Biochemist: The target is 8-oxo-dGTP diphosphatase from Sinobaca, or possibly one domain of it, and the design is a 66-residue minibinder.

Target sequence: MQRITNCVIHNNGKILMLQKPSRLWWVAPGGKMEPEESIQDSAVRETKEETNILVKNPNIRGIYTMVIKDQGETISEWMLFSFEAFKWEGTAWEYSPEGLLEWIDKDSVSSLDMNPGDYHILQHTLFGKGVMYGTFYFTPENELISYELSGGELNESGNERG

Starting binder: GRVSEERRRRFRERFPDAWEIAERVRELMGDEKEEETIRIFVENPDDERKWAFFRRFLERVERSLQ

Backbone model:
Amino acid sequence: MQRITNCVIHNNGKILMLQKPSRLWWVAPGGKMEPEESIQDSAVRETKEETNILVKNPNIRGIYTMVIKDQGETISEWMLFSFEAFKWEGTAWEYSPEGLLEWIDKDSVSSLDMNPGDYHILQHTLFGKGVMYGTFYFTPENELISYELSGGELNESGNERG
Amino acid sequence: GRVSEERRRRFRERFPDAWEIAERVRELMGDEKEEETIRIFVENPDDERKWAFFRRFLERVERSLQ
Repeated sequence: MQRITNCVIHNNGKILMLQKPSRLWWVAPGGKMEPEESIQDSAVRETKEETNILVKNPNIRGIYTMVIKDQGETISEWMLFSFEAFKWEGTAWEYSPEGLLEWIDKDSVSSLDMNPGDYHILQHTLFGKGVMYGTFYFTPENELISYELSGGELNESGNERG
Repeated sequence: GRVSEERRRRFRERFPDAWEIAERVRELMGDEKEEETIRIFVENPDDERKWAFFRRFLERVERSLQ
């Protein structure tokens, strides 16, 4: 199963986000975990590689299973380990090979275009407490079908139909 | 997959400004990145937001080389 890590990097009420060109969606910096890495080491390495920021002691905020369903069948499945960091060194690049990097006011994040599951993940990371666990179900076109969340200060489930 | 030469030609004729952006991407980032950019443009031919994104991207790349 594929394992993905990302990290929300804080700077005085802003967070570092990457806008990718294909859908113009915004994401937190991250990428694929490599063999023999811990999830925390993956988050540190990925953020350094994508942004030039060396995060210090990032904290796990959520552990998620992402599922693509096509006509009732699971066709793809991966995990996301989502971290955040308030301590870091370096100066963020203005771009990476994957897109544009910008510091976004955390109160403006809800208005950004992003994968619909990421909205829930970022809302928890930015405004919730503790570690959240969940499963998100999507169509092959990346439309959110449903999700189940638990842990932290929030218990939440729902269905979203297009 | 590579965008066909016919689709490239039609796109260049219809949207020369966007084509110029793709050529600039090749000059700064290489052939593979240009191909990705052309694919995005051809698949979204009237989406000027994609063009604006790449103009901003190139401005930042050029700034970093100074």

Where is the site?

Structural biologist: It spans two stretches of strand and loop on the target, Q19 to L24 and E94 to E102, which the binder meets mainly with helix 4. Structures and binding outcomes here all come from prediction, with nothing measured. Each variant is compared with the template, the best design so far.

Biochemist: What does R49M do, in the binder's helix 4?

Structural biologist: It is predicted to weaken binding. R49 rests against the target's L24, and with methionine there is no reliable placement of the binder. Methionine usually suits a leucine neighbour, so arginine's reach or charge may matter.

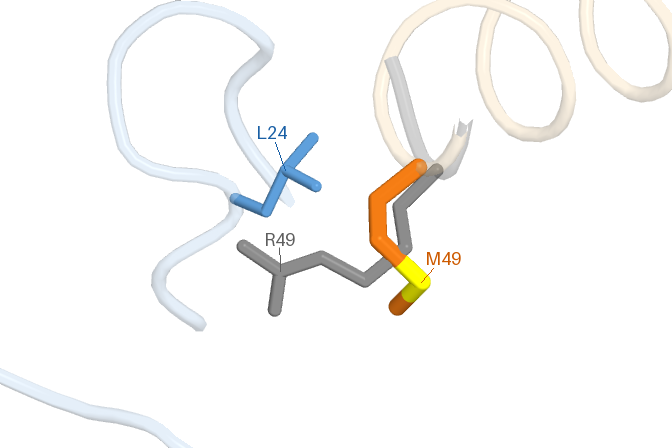
R49M beside target L24, with the old side chain gray, the new one orange and target residues blue. Here and below, any dashes link polar atoms that lie close in one sampled model; some don't hold up in repeat predictions, and the text doesn't count them.

Biochemist: And E36F, in helix 3?

Structural biologist: Computed binding goes down. E36 only grazes the target's P21. An aromatic ring could in principle stack on proline, but the docking becomes uncertain, and that faint contact doesn't explain why.

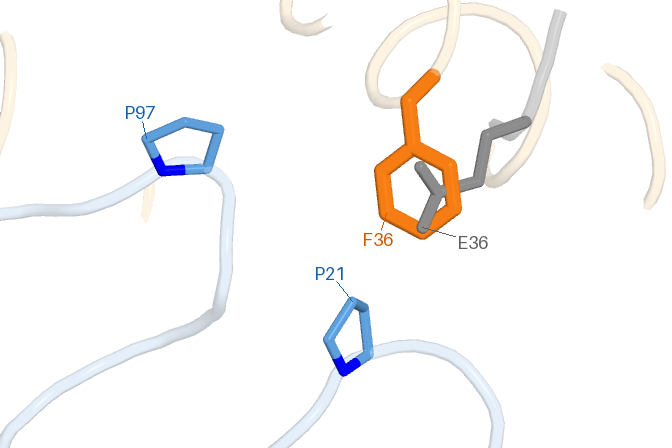
E36F with target P21 and P97.

Biochemist: What about R49V?

Structural biologist: It scores below the template. The arginine that lies against target L24 gives way to a short, branched residue, and no dependable pose emerges. As with methionine, hydrophobic character alone seems a poor substitute.

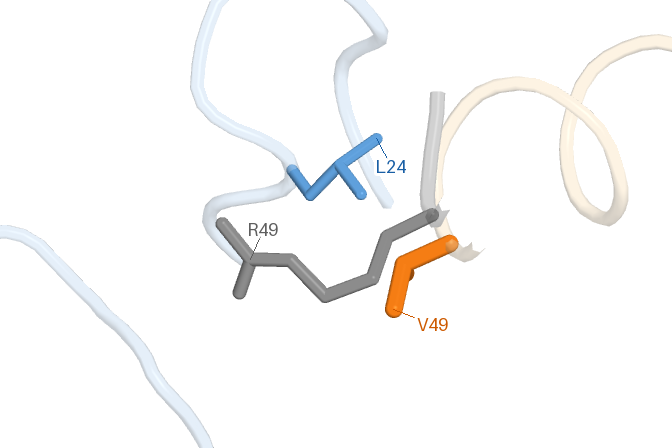
R49V with target L24.

Biochemist: How does R60F fare, further along helix 4?

Structural biologist: It is expected to hurt badly. R60 hydrogen-bonds to the target backbone at E94 and L101, packs against E94, L100 and E102, and forms a salt bridge with E102. Phenylalanine has neither hydrogen-bond donors nor charge, which probably explains why the complex becomes uncertain.

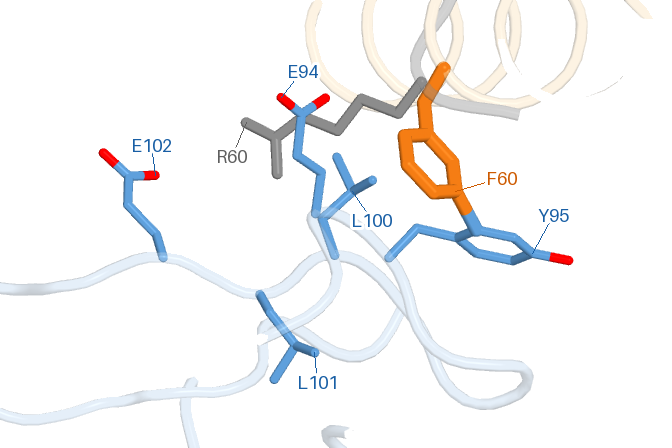
R60F with target E94, Y95, L100, L101 and E102.

Biochemist: And S64L, near the binder's C terminus?

Structural biologist: Computed binding drops sharply. S64 hydrogen-bonds to the target's Y95, while the leucine variant has no trustworthy pose. Losing the hydroxyl, adding bulk, or both could be responsible.

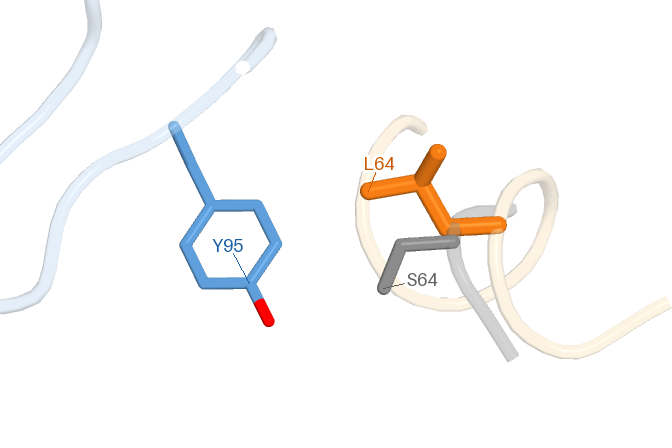
S64L with target Y95.

Biochemist: What happens with its neighbour, R63I?

Structural biologist: That is predicted to impair binding. R63 makes a salt bridge with the target's E94, which isoleucine cannot do, and the binder's position is left in doubt. This acidic spot appears to favor a positive partner.

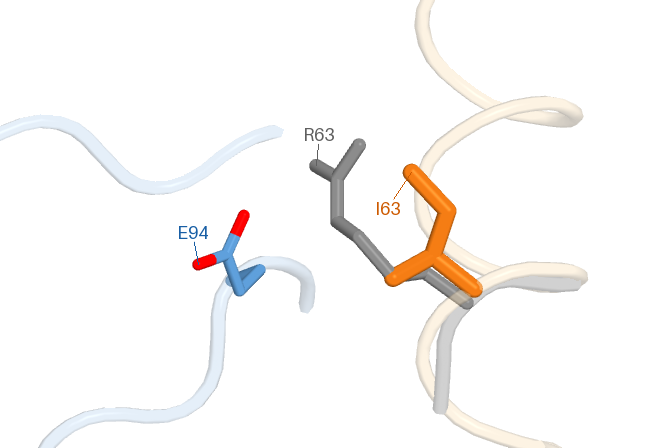
R63I with target E94.

Biochemist: What does W51Y do, also in helix 4?

Structural biologist: It is predicted to strengthen binding greatly, and becomes the template. Neither tryptophan nor tyrosine makes lasting contact with the target, but the binder's R49 gains a salt bridge to target D113. The smaller ring may let the helix settle differently, though the contacts don't establish that.

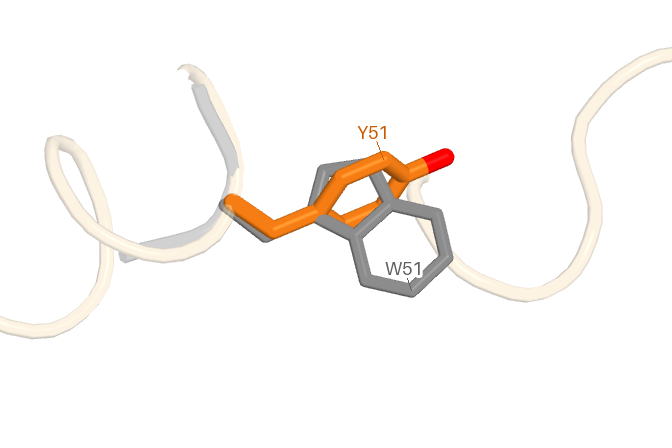
W51Y, with no target residue close enough to draw.

Biochemist: With Y51 in place, how does R60Q do?

Structural biologist: It scores far below the template. Q60 packs against the target's E94 and Y95, but arginine's backbone hydrogen bonds, its contact with L100 and its salt bridge to E102 are gone. Glutamine is polar, yet apparently too short, or lacking the charge, to do the same job.

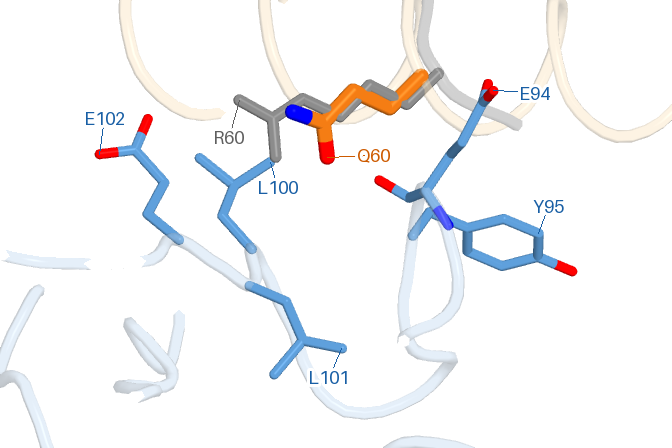
R60Q with target E94, Y95, L100, L101 and E102.

Biochemist: And F53V, in the middle of that helix?

Structural biologist: Predicted binding falls steeply. F53 nestles among the target's Q19, K20, P21, L24, G99 and L100, linking both stretches of the site. Valine gives no reliable pose, presumably because it cannot fill that space.

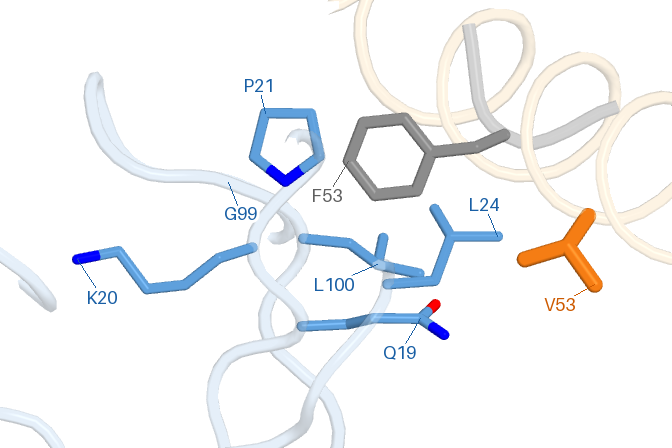
F53V with target Q19, K20, P21, L24, G99 and L100.

Biochemist: What about F57Y, one turn along?

Structural biologist: Computed binding is about the same, so the template keeps F57. Both rings lie against the target's Y95, G99 and L100, and tyrosine adds a hydrogen bond to the backbone of S96. That bond may only repay the cost of taking the hydroxyl out of water.

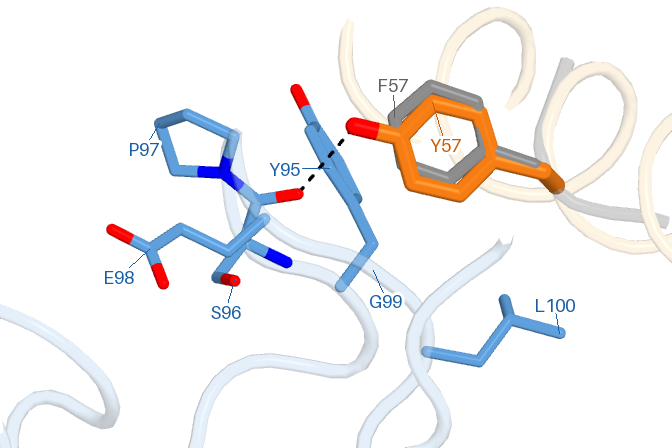
F57Y with target Y95, S96, P97, E98, G99 and L100.

Biochemist: How does F53S turn out?

Structural biologist: It is expected to hurt severely. Serine removes the ring that sits between the target's P21, L24 and L100, and the docking is again unresolved. Together with valine, this suggests a need for a large nonpolar surface.

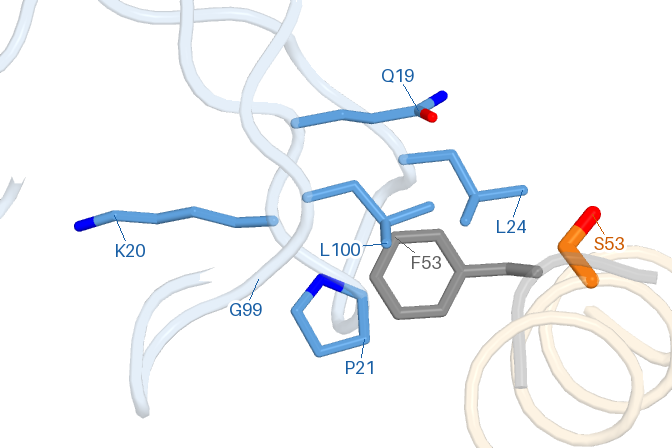
F53S laid onto the template's pose, with target Q19, K20, P21, L24, G99 and L100.

Biochemist: And M29E, over in helix 2?

Structural biologist: It scores well below the template. M29 just brushes the target's P97, and glutamate just brushes Y95, so the contacts say little. Methionine may help pack the binder's own helices.

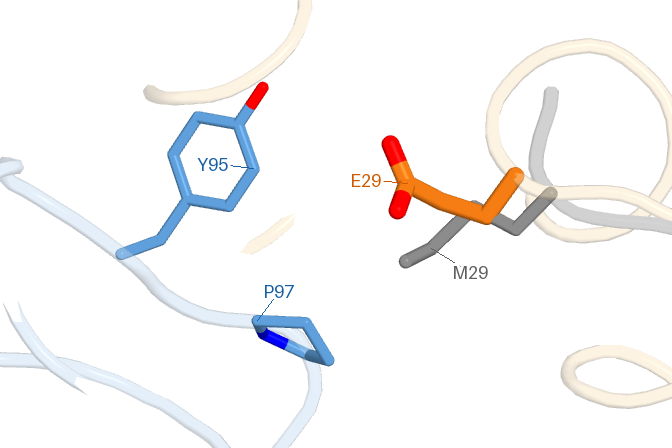
M29E with target Y95 and P97.

Biochemist: Back in helix 4, what does F54W do?

Structural biologist: It is predicted to weaken binding. Tryptophan lies against the target's P21 just as phenylalanine does. The larger ring finds no new partner and may fit less comfortably.

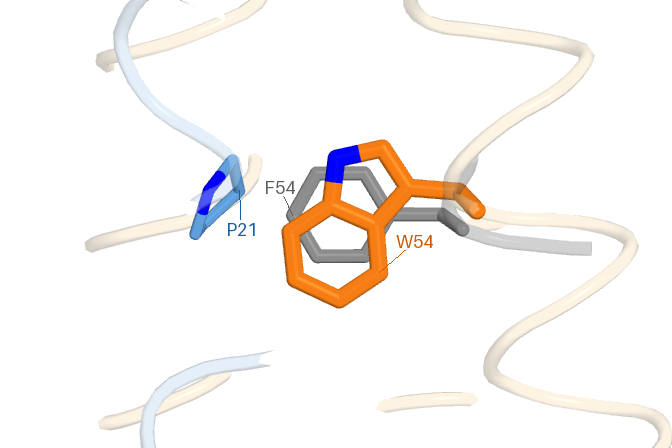
F54W with target P21.

Biochemist: What about K50W?

Structural biologist: It is predicted to improve binding, and joins Y51 in the template. K50 hydrogen-bonds to the target backbone at S22, whereas W50 bonds to the backbone at P21 and packs against R23 and L24. Tryptophan offers both a ring NH and a broad face, which plausibly suits this loop. The gain comes even though the binder's R49 loses its contacts with target L24 and D113, and the binder's F53 no longer touches target G99.

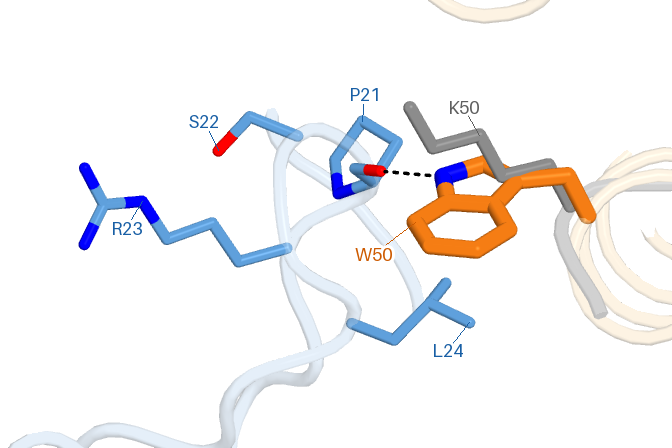
K50W with target P21, S22, R23 and L24.

Biochemist: On that template, how does R60H fare?

Structural biologist: Computed binding goes down a long way, and the pose is uncertain. Histidine is shorter than arginine and mostly neutral, so it probably cannot both reach the target backbone at E94 and L101 and pair with E102. Phenylalanine and glutamine share those limitations.

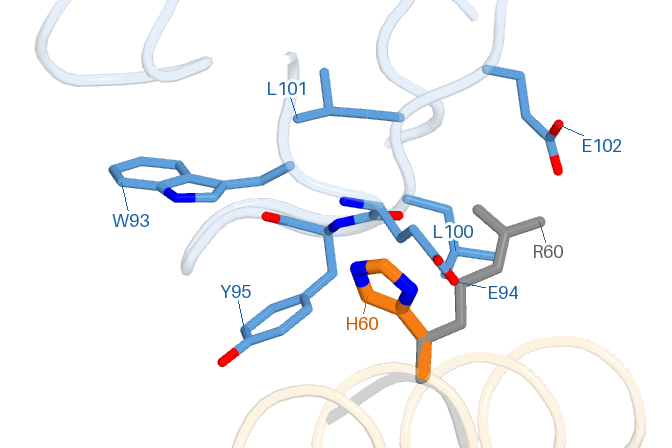
R60H laid onto the template's pose, with target W93, E94, Y95, L100, L101 and E102.

Biochemist: And D46E, in the loop before helix 4?

Structural biologist: It is predicted to impair binding greatly. D46 has no persistent target contact, yet glutamate leaves the binder without a clear placement. The interface doesn't explain this. Aspartate often caps the start of a helix, and a longer side chain might do that poorly.

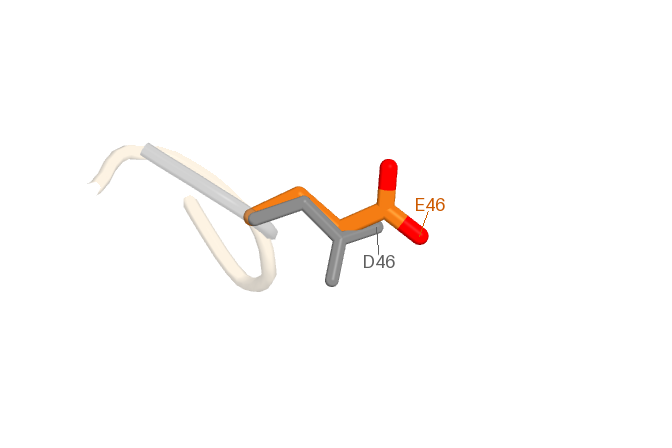
D46E laid onto the template's pose, with no target residue close enough to draw.

Biochemist: What happens with F54Y?

Structural biologist: It scores far below the template. F54 packs against the target's P21, but tyrosine yields no dependable pose. Since tryptophan also falls short, this position may have little room for extra bulk or a polar group.

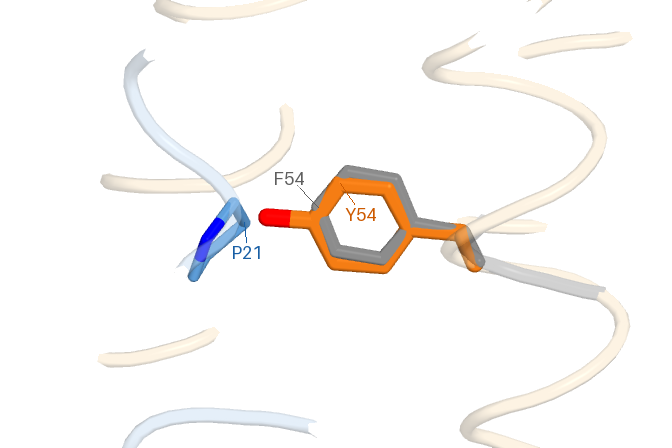
F54Y laid onto the template's pose, with target P21.

Biochemist: And M29V?

Structural biologist: It is expected to hurt a great deal. Methionine's light touch on target P97 hardly accounts for the docking becoming unreliable. With both valine and glutamate scoring poorly, I suspect the binder's fold relies on a long nonpolar side chain here.

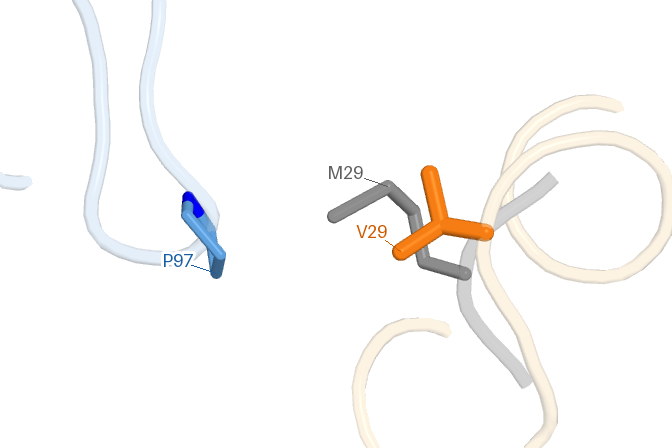
M29V laid onto the template's pose, with target P97.

Biochemist: Which design comes out best overall?

Structural biologist: The one carrying W51Y and K50W. It scores far above the start, and its interface is predicted with confidence.

Final binder: GRVSEERRRRFRERFPDAWEIAERVRELMGDEKEEETIRIFVENPDDERWYAFFRRFLERVERSLQ

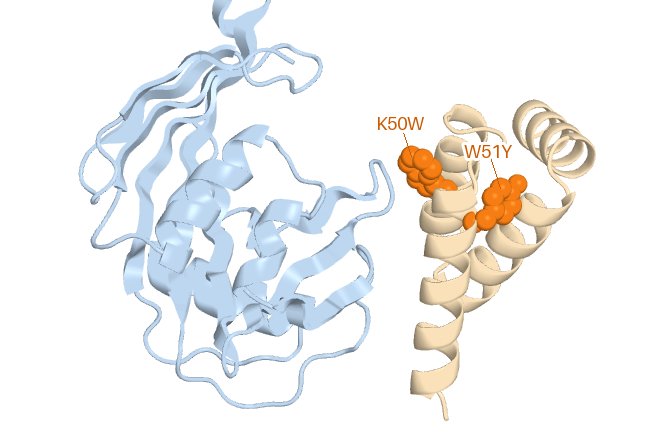
The final complex, with the target pale blue, the binder pale orange and the side chains that differ from the start as orange spheres.

Biochemist: So what does this target want from a binder?

Structural biologist: The predictions favor an aromatic patch beside a set of polar contacts. Binder F53 fills the space between target P21, L24 and L100, and binder F54 covers P21. Position 57 takes phenylalanine or tyrosine against target Y95, G99 and L100, while tryptophan at 50 suits the target's P21 to L24 segment.

On the polar side, they favor arginine at 60 for target E102 and the nearby backbone, arginine at 63 for target E94, and serine at 64 for target Y95. The binder's K33, I40, R56 and V61 also make contact, but no variant tests them.

Residues with little or no target contact count too, with tyrosine favored at 51, methionine at 29, glutamate at 36 and aspartate at 46. The predictions argue against shrinking F53, enlarging F54, replacing R60, or putting hydrophobic residues at 49, 63 or 64.